The target is a bacterial plasmid stabilization protein: MRRRIVFSPEAQADLLSLYDYIADQSGEARAIAYVEQIEAYCRGFVTFPKRGTRRDDIRDGLRTVGFKRRLTIAFHVEPDRVVFDRILYGGRDVERAFH

The starting binder is a nanobody, numbered sequentially along its chain: EVQLVESGGGLVQAGGSLRLFCAASGFTFSNSYMAWLRQAPGKRREWVALIDEDDELLYADSVKDRFTISRDNAKNTVSLQMNSLKPEDTAIYFCARRDSRFKYLWGQGTQVTVSS

Structure prediction before any mutation:
């Protein structure tokens, strides 16, 4: 019933870039809090993971969901896990992220 | 006391190679998320290579096929092999570790200067 949550290497790099950006702009405490909120949200996908908008036009099985107005989370669902493929901040182009 | 210390930086001619090391004190690297980032003068710091808790690797496009990240758990180090260096690679290089609470620990950095 419950699936594992996995962040792809690309999503982990996205999180690192976001952390470093926020820490530079607003301090480490705010960066930690923001990234923790993203992770907590993603952990909720262990149940009812088929959310958001289907983007099979970009990649078969791809889905996107918005978070906190400035974040687009791209993911796909496998039988035993939810894989977060990208964590895109500031209106970054999803199509370009998945060449 | 938990610290990361980078070493191996220096001056090298374009086309040359350099190997950076990141050593930890106060903890072990095994199954840790580790990354190398760089900051060129007047630029924002950017990631260049990472190795995750499952030893999966990723490289920034600008360094792909030239840089290799590796981990040596016996020596408790992470290294960055840099080949075919370009003047654009001139930067302060930092290693970083992400802990289980998504807090990043940074080293002080090591300077790499690539002359034309």
């Amino acid at each position: 019933m419950r699936r594992r949550i996995v962040f792809s290497p690309e999503a982990q790099a996205d999180l690192l870039s976001l952390y470093d950006y926020i820490a530079d702009q607003s301090g480490e405490a705010r960066a930690i809090a923001y990234v923790e909120q993203i992770e907590a949200y993603c952990r909720g996908f262990v149940t009812f993971p088929k959310r958001g908008t289907r983007r099979d036009d970009i990649r078969d099985g791809l889905r996107t969901v918005g978070f906190k107005r400035r974040l687009t989370i791209a993911f796909h669902v496998e039988p035993d896990r939810v894989v977060f493929d990208r964590i895109l901040y500031g209106g970054r182009d999803v199509e370009r992220a998945f060449h | 006391e938990v610290q990361l210390v980078e070493s191996g930086g220096g001056l090298v001619q374009a086309g040359g190679s350099l190997r950076l090391f990141c050593a930890a004190s106060g903890f072990t690297f095994s199954n840790s998320y580790m990354a190398w980032l760089r900051q060129a003068p007047g630029k924002r710091r950017e990631w260049v290579a990472l190795i995750d808790e499952d030893d999966e690797l990723l490289y920034a496009d600008s360094v792909k096929d030239r840089f290799t990240i590796s981990r040596d758990n016996a020596k408790n180090t992470v290294s960055l092999q840099m080949n075919s260096l370009k003047p654009e690679d001139t930067a302060i290089y930092f290693c970083a570790r992400r802990d289980s609470r998504f807090k990043y620990l940074w080293g002080q950095g090591t300077q790499v200067t690539v002359s034309s």

All structures and binding effects here are computed, and none has been tested experimentally.

## Variant 1

Binder Lys103, in the CDR3 loop, rests against target Ile32. What is the expected effect of p.Lys103Gly on binding?

Result: Binding is expected to improve, and this becomes the working design. Gly103 only grazes that isoleucine, but binder Tyr104 now reaches it, and binder Arg98 forms a salt bridge with target Glu39. Glycine's flexibility may let the loop settle differently.

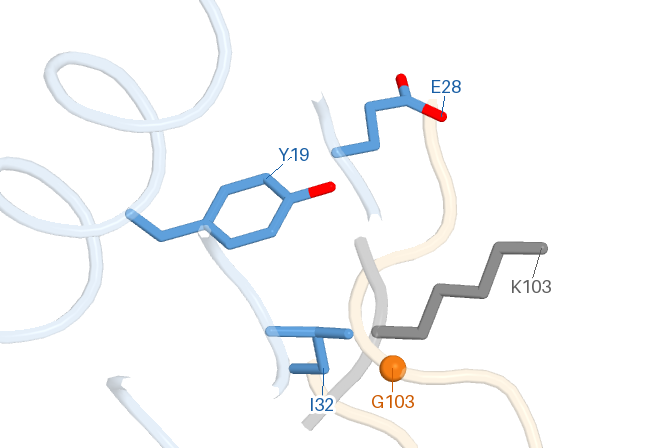
Replacement p.Lys103Gly (old side chain gray, new orange) beside target Tyr19, Glu28 and Ile32 (blue). Each close-up shows one of several predicted models, with close polar atoms joined by dashes; the text follows the consensus of the predictions, so the two can differ.

## Variant 2

Binder Asp52, in CDR2, brushes target Pro9 and Gln12, while binder Arg98 pairs with target Glu39. Does combining p.Asp52His and p.Arg98Tyr sacrifice binding strength?

Result: Yes, predicted strength falls sharply, and no reliable binding arrangement emerges. Losing arginine's charge may contribute, though either replacement could be responsible.

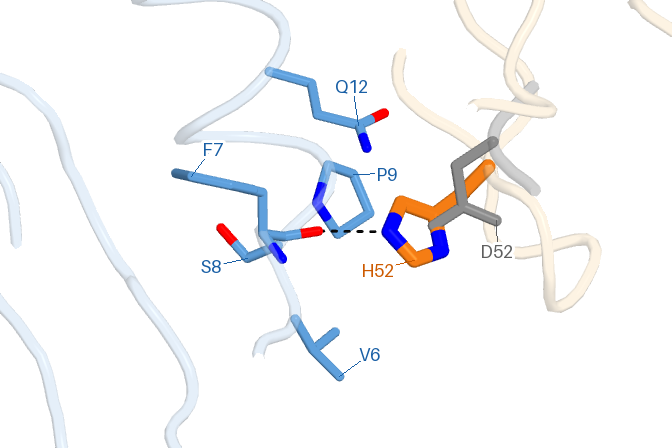
Replacement p.Asp52His near target Phe7, Pro9 and Gln12.

## Variant 3

Binder Asp99, in CDR3, has no lasting target contact. Is p.Asp99Leu worth making?

Result: Probably not; binding is predicted to fall steeply. The binder cannot be placed with confidence. Contacts do not explain this, but aspartate may support the loop's shape.

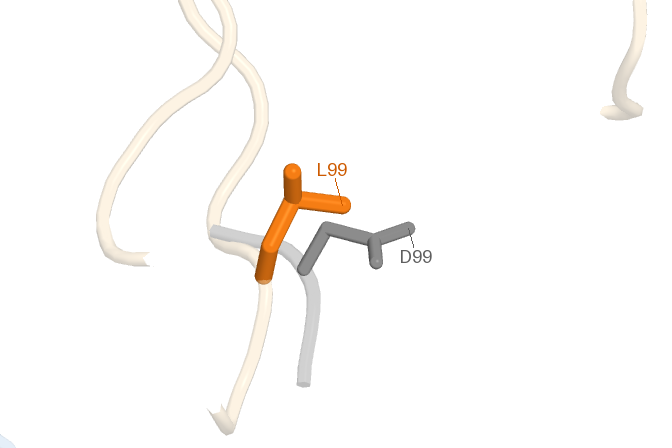
Replacement p.Asp99Leu, with no target residue nearby.

## Variant 4

Binder Leu58, in CDR2, lies against target Pro9 and Glu10. How should p.Leu58Trp affect binding?

Result: Binding is expected to diminish greatly. The modeled complex becomes uncertain, perhaps because tryptophan is too bulky to fit against this helix.

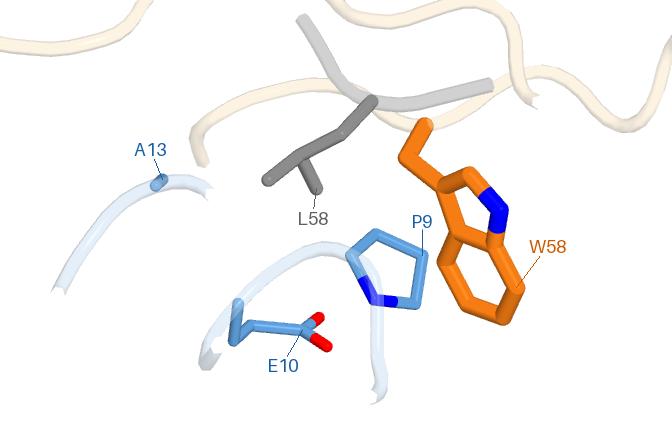
Replacement p.Leu58Trp beside target Pro9, Glu10 and Ala13.

## Variant 5

Binder Tyr104, in CDR3, touches target Leu16, Tyr19 and Ile32. Does p.Tyr104Phe cost binding strength?

Result: Yes, predicted strength drops. Lacking the hydroxyl, the ring trades target Ile32 for Leu15, and binder Leu50 loses target Gln12. The ring may sit less favorably.

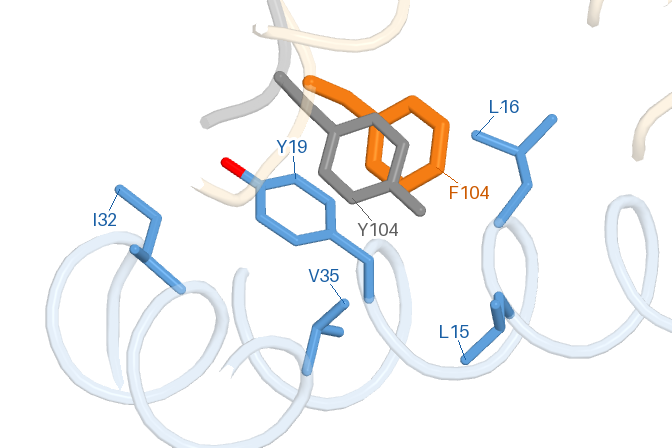
Replacement p.Tyr104Phe among target Leu15, Leu16, Tyr19 and Ile32.

## Variant 6

Binder Asn31, in CDR1, has no stable contact, and binder Asp52 skims target Pro9 and Gln12. Are p.Asn31Phe and p.Asp52Asn worthwhile together?

Result: Probably, yes. A gain is predicted, and both enter the working design. Binder Phe31 stays off the interface, while Asn52 hydrogen-bonds to the backbone of target Phe7. Binder Asp54 gains salt bridges with target Arg4 and Arg81. These contacts may help, but neither replacement is tested alone.

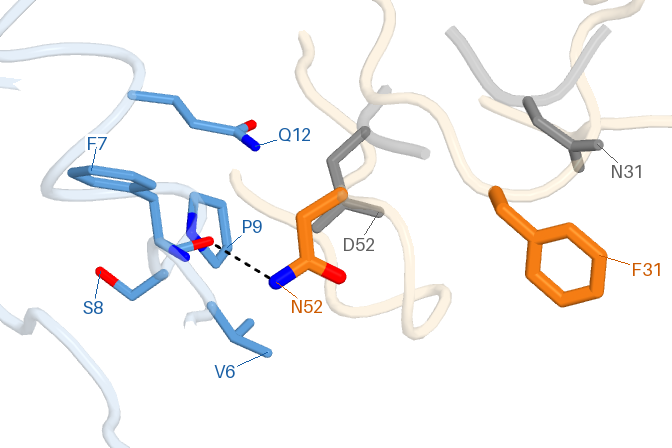
Replacements p.Asp52Asn and p.Asn31Phe, with target Phe7, Pro9 and Gln12.

## Variant 7

Binder Glu56, in CDR2, touches target Pro9 and pairs with target Arg81; binder Gly103 grazes target Ile32. What should p.Glu56Gln with p.Gly103Lys do to binding?

Result: Binding is expected to weaken. Gln56 keeps the proline contact but loses the salt bridge, Lys103 finds no steady partner, and the binder shifts. Undoing the earlier favorable glycine may contribute.

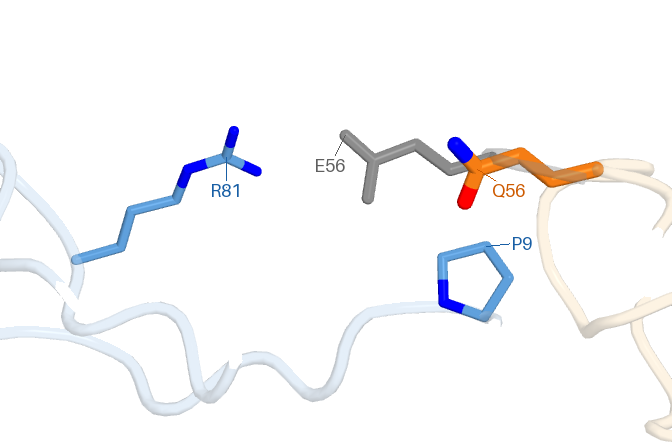
Replacement p.Glu56Gln near target Pro9 and Arg81.

## Variant 8

Binder Phe29 and Ser32, in CDR1, lack lasting target contacts. Do p.Phe29Ser and p.Ser32Leu sacrifice strength?

Result: No, predicted strength is roughly preserved, plausibly because neither new side chain engages the target. The working design stays unchanged.

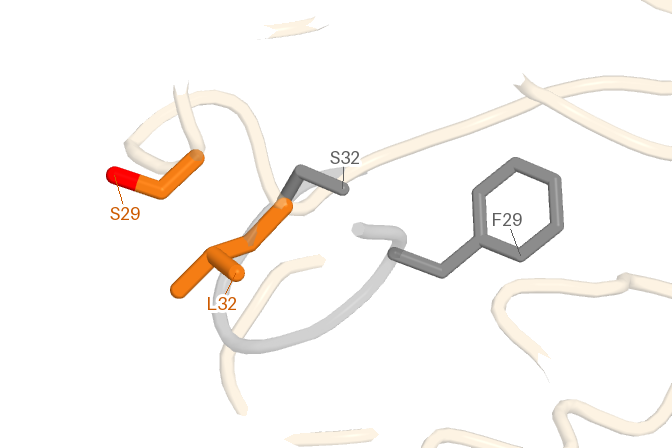
Replacements p.Ser32Leu and p.Phe29Ser, with no target residue nearby.

## Variant 9

Binder Tyr33, in CDR1, meets target Gln12, and binder Leu58 meets target Pro9 and Glu10. Is p.Tyr33Asp with p.Leu58Phe worth trying?

Result: Probably not; a large loss is predicted, with no dependable placement of the binder. A new charge at 33, a wider side chain at 58, or both may disrupt packing.

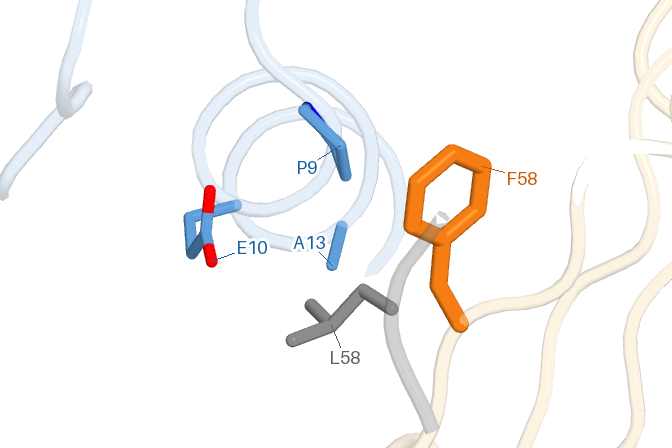
Replacement p.Leu58Phe beside target Pro9, Glu10 and Ala13.

## Variant 10

Binder Ser32 has no steady partner, while Glu56 contacts target Pro9 and Arg81. What effect is expected from p.Ser32Leu with p.Glu56Gln?

Result: Binding is expected to strengthen, and both join the working design. Leu32 brushes target Gln12, and Gln56 retains target Pro9. Binder Asn52 moves its hydrogen bond to target Gln12, and binder Leu50 gains target Pro9. This fit may outweigh the lost salt bridges to target Arg4 and Arg81. Both replacements appear earlier in pairs that bring no gain, so context seems to matter.

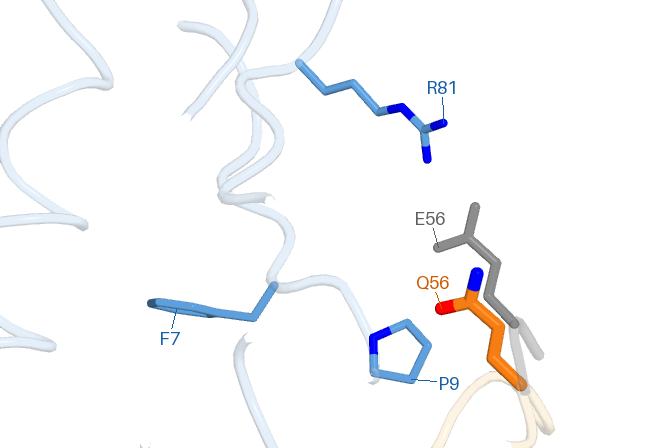
Replacement p.Glu56Gln near target Phe7, Pro9 and Arg81.

## Variant 11

Binder Ala35, in CDR1, skims target Leu16; binder Tyr104 now covers target Leu16, Tyr19, Ile32 and Val35. Do p.Ala35Met and p.Tyr104Arg give up strength?

Result: Yes, predicted strength drops greatly. Met35 meets target Gln12, Arg104 scarcely reaches target Ile32, and the binder shifts, breaking its Arg45 salt bridge with target Asp20. Added bulk at 35 and lost packing at 104 could both contribute.

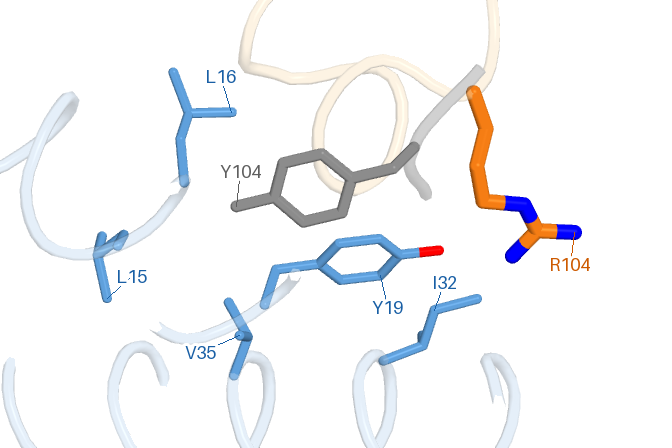
Replacement p.Tyr104Arg among target Leu16, Tyr19, Ile32 and Val35.

## Variant 12

Binder Leu57, in CDR2, grazes target Pro9, and binder Tyr104 covers the hydrophobic patch around target Leu16. Would p.Leu57Trp with p.Tyr104Gly pay off?

Result: Probably not; much weaker binding is predicted. Trp57 still only grazes the proline, and Gly104 holds no contact. Leaving the patch uncovered is a plausible cause, though not isolated here.

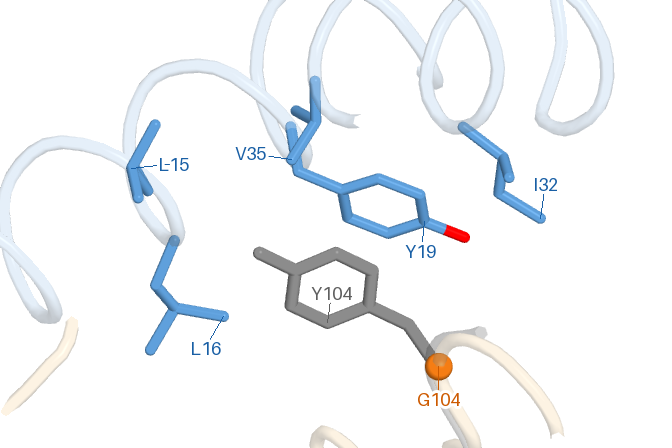
Replacement p.Tyr104Gly beside target Leu16, Tyr19, Ile32 and Val35.

## Variant 13

Binder Arg98 forms a salt bridge with target Glu39. How should p.Arg98Tyr alone affect binding?

Result: Binding is expected to diminish sharply. Tyr98 touches the glutamate but cannot pair with its charge. The binder shifts, and its Leu37 loses target Leu16, suggesting that the bridge anchors the complex.

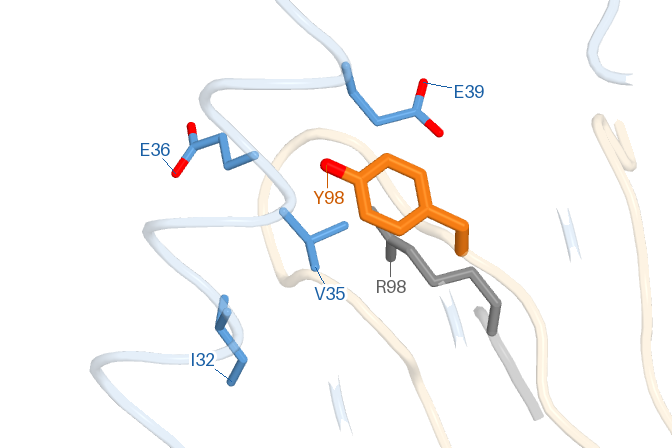
Replacement p.Arg98Tyr near target Val35, Glu36 and Glu39.

## Variant 14

Binder Tyr104 lies across target Leu16, Tyr19, Ile32 and Val35. Does p.Tyr104Glu sacrifice strength?

Result: No, predicted strength is about the same, and the working design keeps tyrosine. Glu104 touches only target Tyr19. Two gains may compensate: binder Tyr33 reaches target Leu16, and binder Arg98 forms a salt bridge with target Glu36.

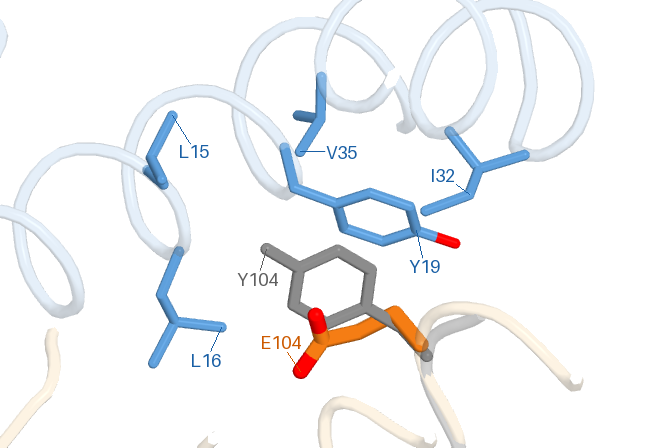
Replacement p.Tyr104Glu among target Leu16, Tyr19, Ile32 and Val35.

## Variant 15

Binder Leu58 touches target Pro9 and Glu10, and binder Tyr104 spans the hydrophobic patch. Are p.Leu58Ile and p.Tyr104Thr worth making?

Result: Probably not; binding is predicted to fall. Ile58 keeps both contacts, but Thr104 only brushes target Leu16. Reduced packing may be responsible, although binder Tyr33 gains that leucine.

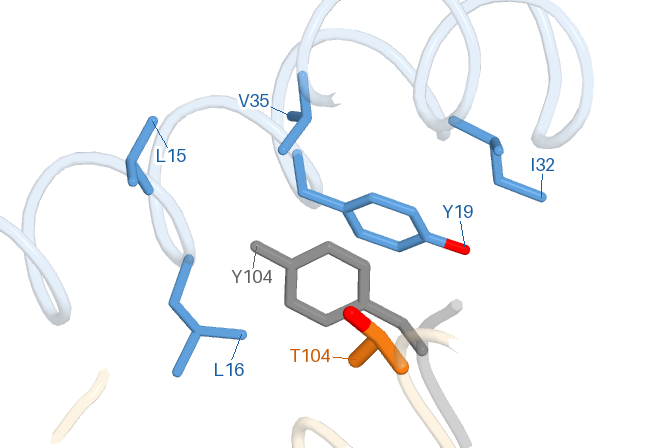
Replacement p.Tyr104Thr near target Leu16, Tyr19, Ile32 and Val35.

## Variant 16

Binder Gln56 rests on target Pro9, and binder Tyr104 on the hydrophobic patch. What is expected from p.Gln56Leu with p.Tyr104Val?

Result: Little change in binding is expected, and neither is kept. Leu56 retains the proline, while Val104 touches only target Tyr19. Binder Tyr33 again reaches target Leu16, so contacts do not clearly explain why this pair fares better than the previous one.

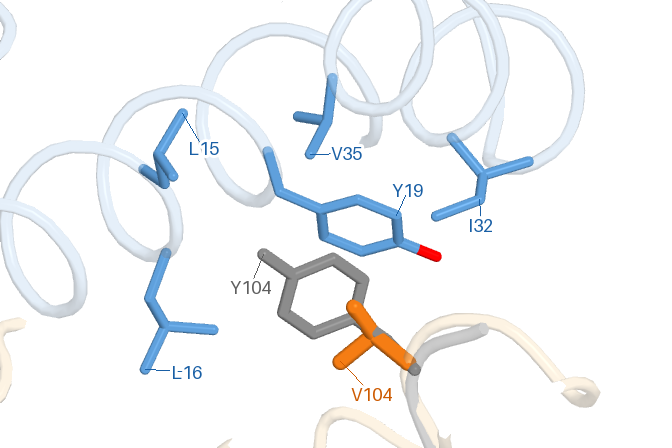
Replacement p.Tyr104Val beside target Leu16, Tyr19, Ile32 and Val35.

## Variant 17

Binder Tyr33 leans on target Gln12. Does p.Tyr33Ala cost strength?

Result: Yes, predicted strength declines. Ala33 still touches the glutamine, but binder Asn52 leaves it for target Phe7 and Pro9, and binder Tyr104 loses target Ile32. The ring at 33 may help position other contacts.

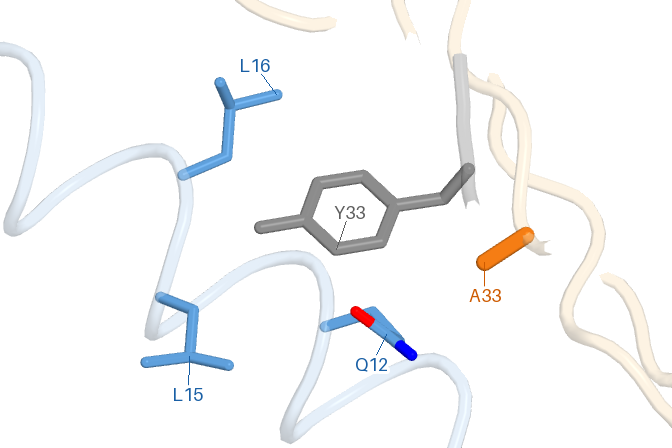
Replacement p.Tyr33Ala near target Gln12, Leu15 and Leu16.

## Variant 18

Binder Leu58 sits against target Pro9 and Glu10, while binder Tyr104 covers the hydrophobic patch. Is p.Leu58Arg with p.Tyr104Leu worthwhile?

Result: Probably not; a steep fall in binding is predicted. Arg58 keeps both contacts, Leu104 reaches only target Leu16 and Tyr19, and binder Trp106 loses target Asp20. These changes do not fully explain so large a loss.

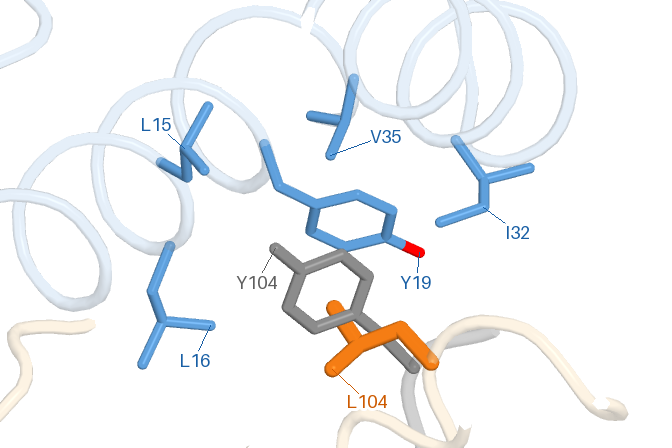
Replacement p.Tyr104Leu among target Leu16, Tyr19, Ile32 and Val35.

## What the target wants

The best design is variant 10, carrying p.Asn31Phe, p.Ser32Leu, p.Asp52Asn, p.Glu56Gln and p.Lys103Gly. Its interface is confidently modeled, and it is predicted to bind far better than the starting nanobody.

Its sequence is: EVQLVESGGGLVQAGGSLRLFCAASGFTFSFLYMAWLRQAPGKRREWVALINEDDQLLYADSVKDRFTISRDNAKNTVSLQMNSLKPEDTAIYFCARRDSRFGYLWGQGTQVTVSS

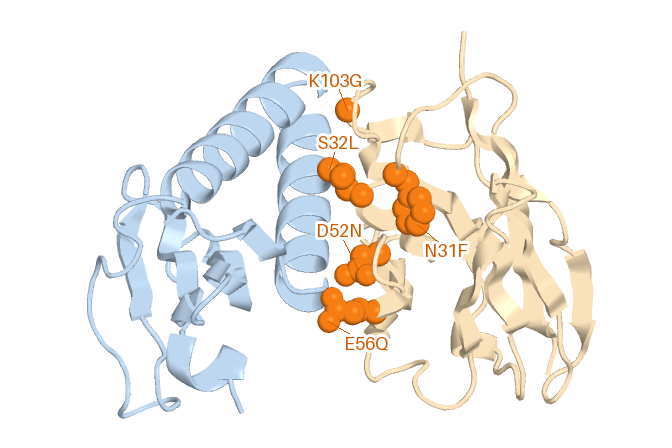
The final complex, with the target pale blue, the binder pale orange and changed side chains as orange spheres.

The predictions favor a binder that packs along the target's helices and pairs with their acidic residues. Around target Pro9 to Ala13, they favor binder Tyr33's ring, leucines at 50 and 58, and a hydrogen-bonding asparagine at 52. Binder framework residues Leu37, Trp47 and Trp106 add hydrophobic packing, while binder Arg45 and Arg98 supply positive charges for target Asp20 and Glu39.

In CDR3, the predictions favor flexible Gly103 beside Tyr104, which covers target Leu16, Tyr19, Ile32 and Val35. Glutamate at 104, or valine together with Leu56, does about as well. The predictions argue against giving up binder Arg98 or Asp99, shrinking Tyr33, or placing a large aromatic side chain at 58.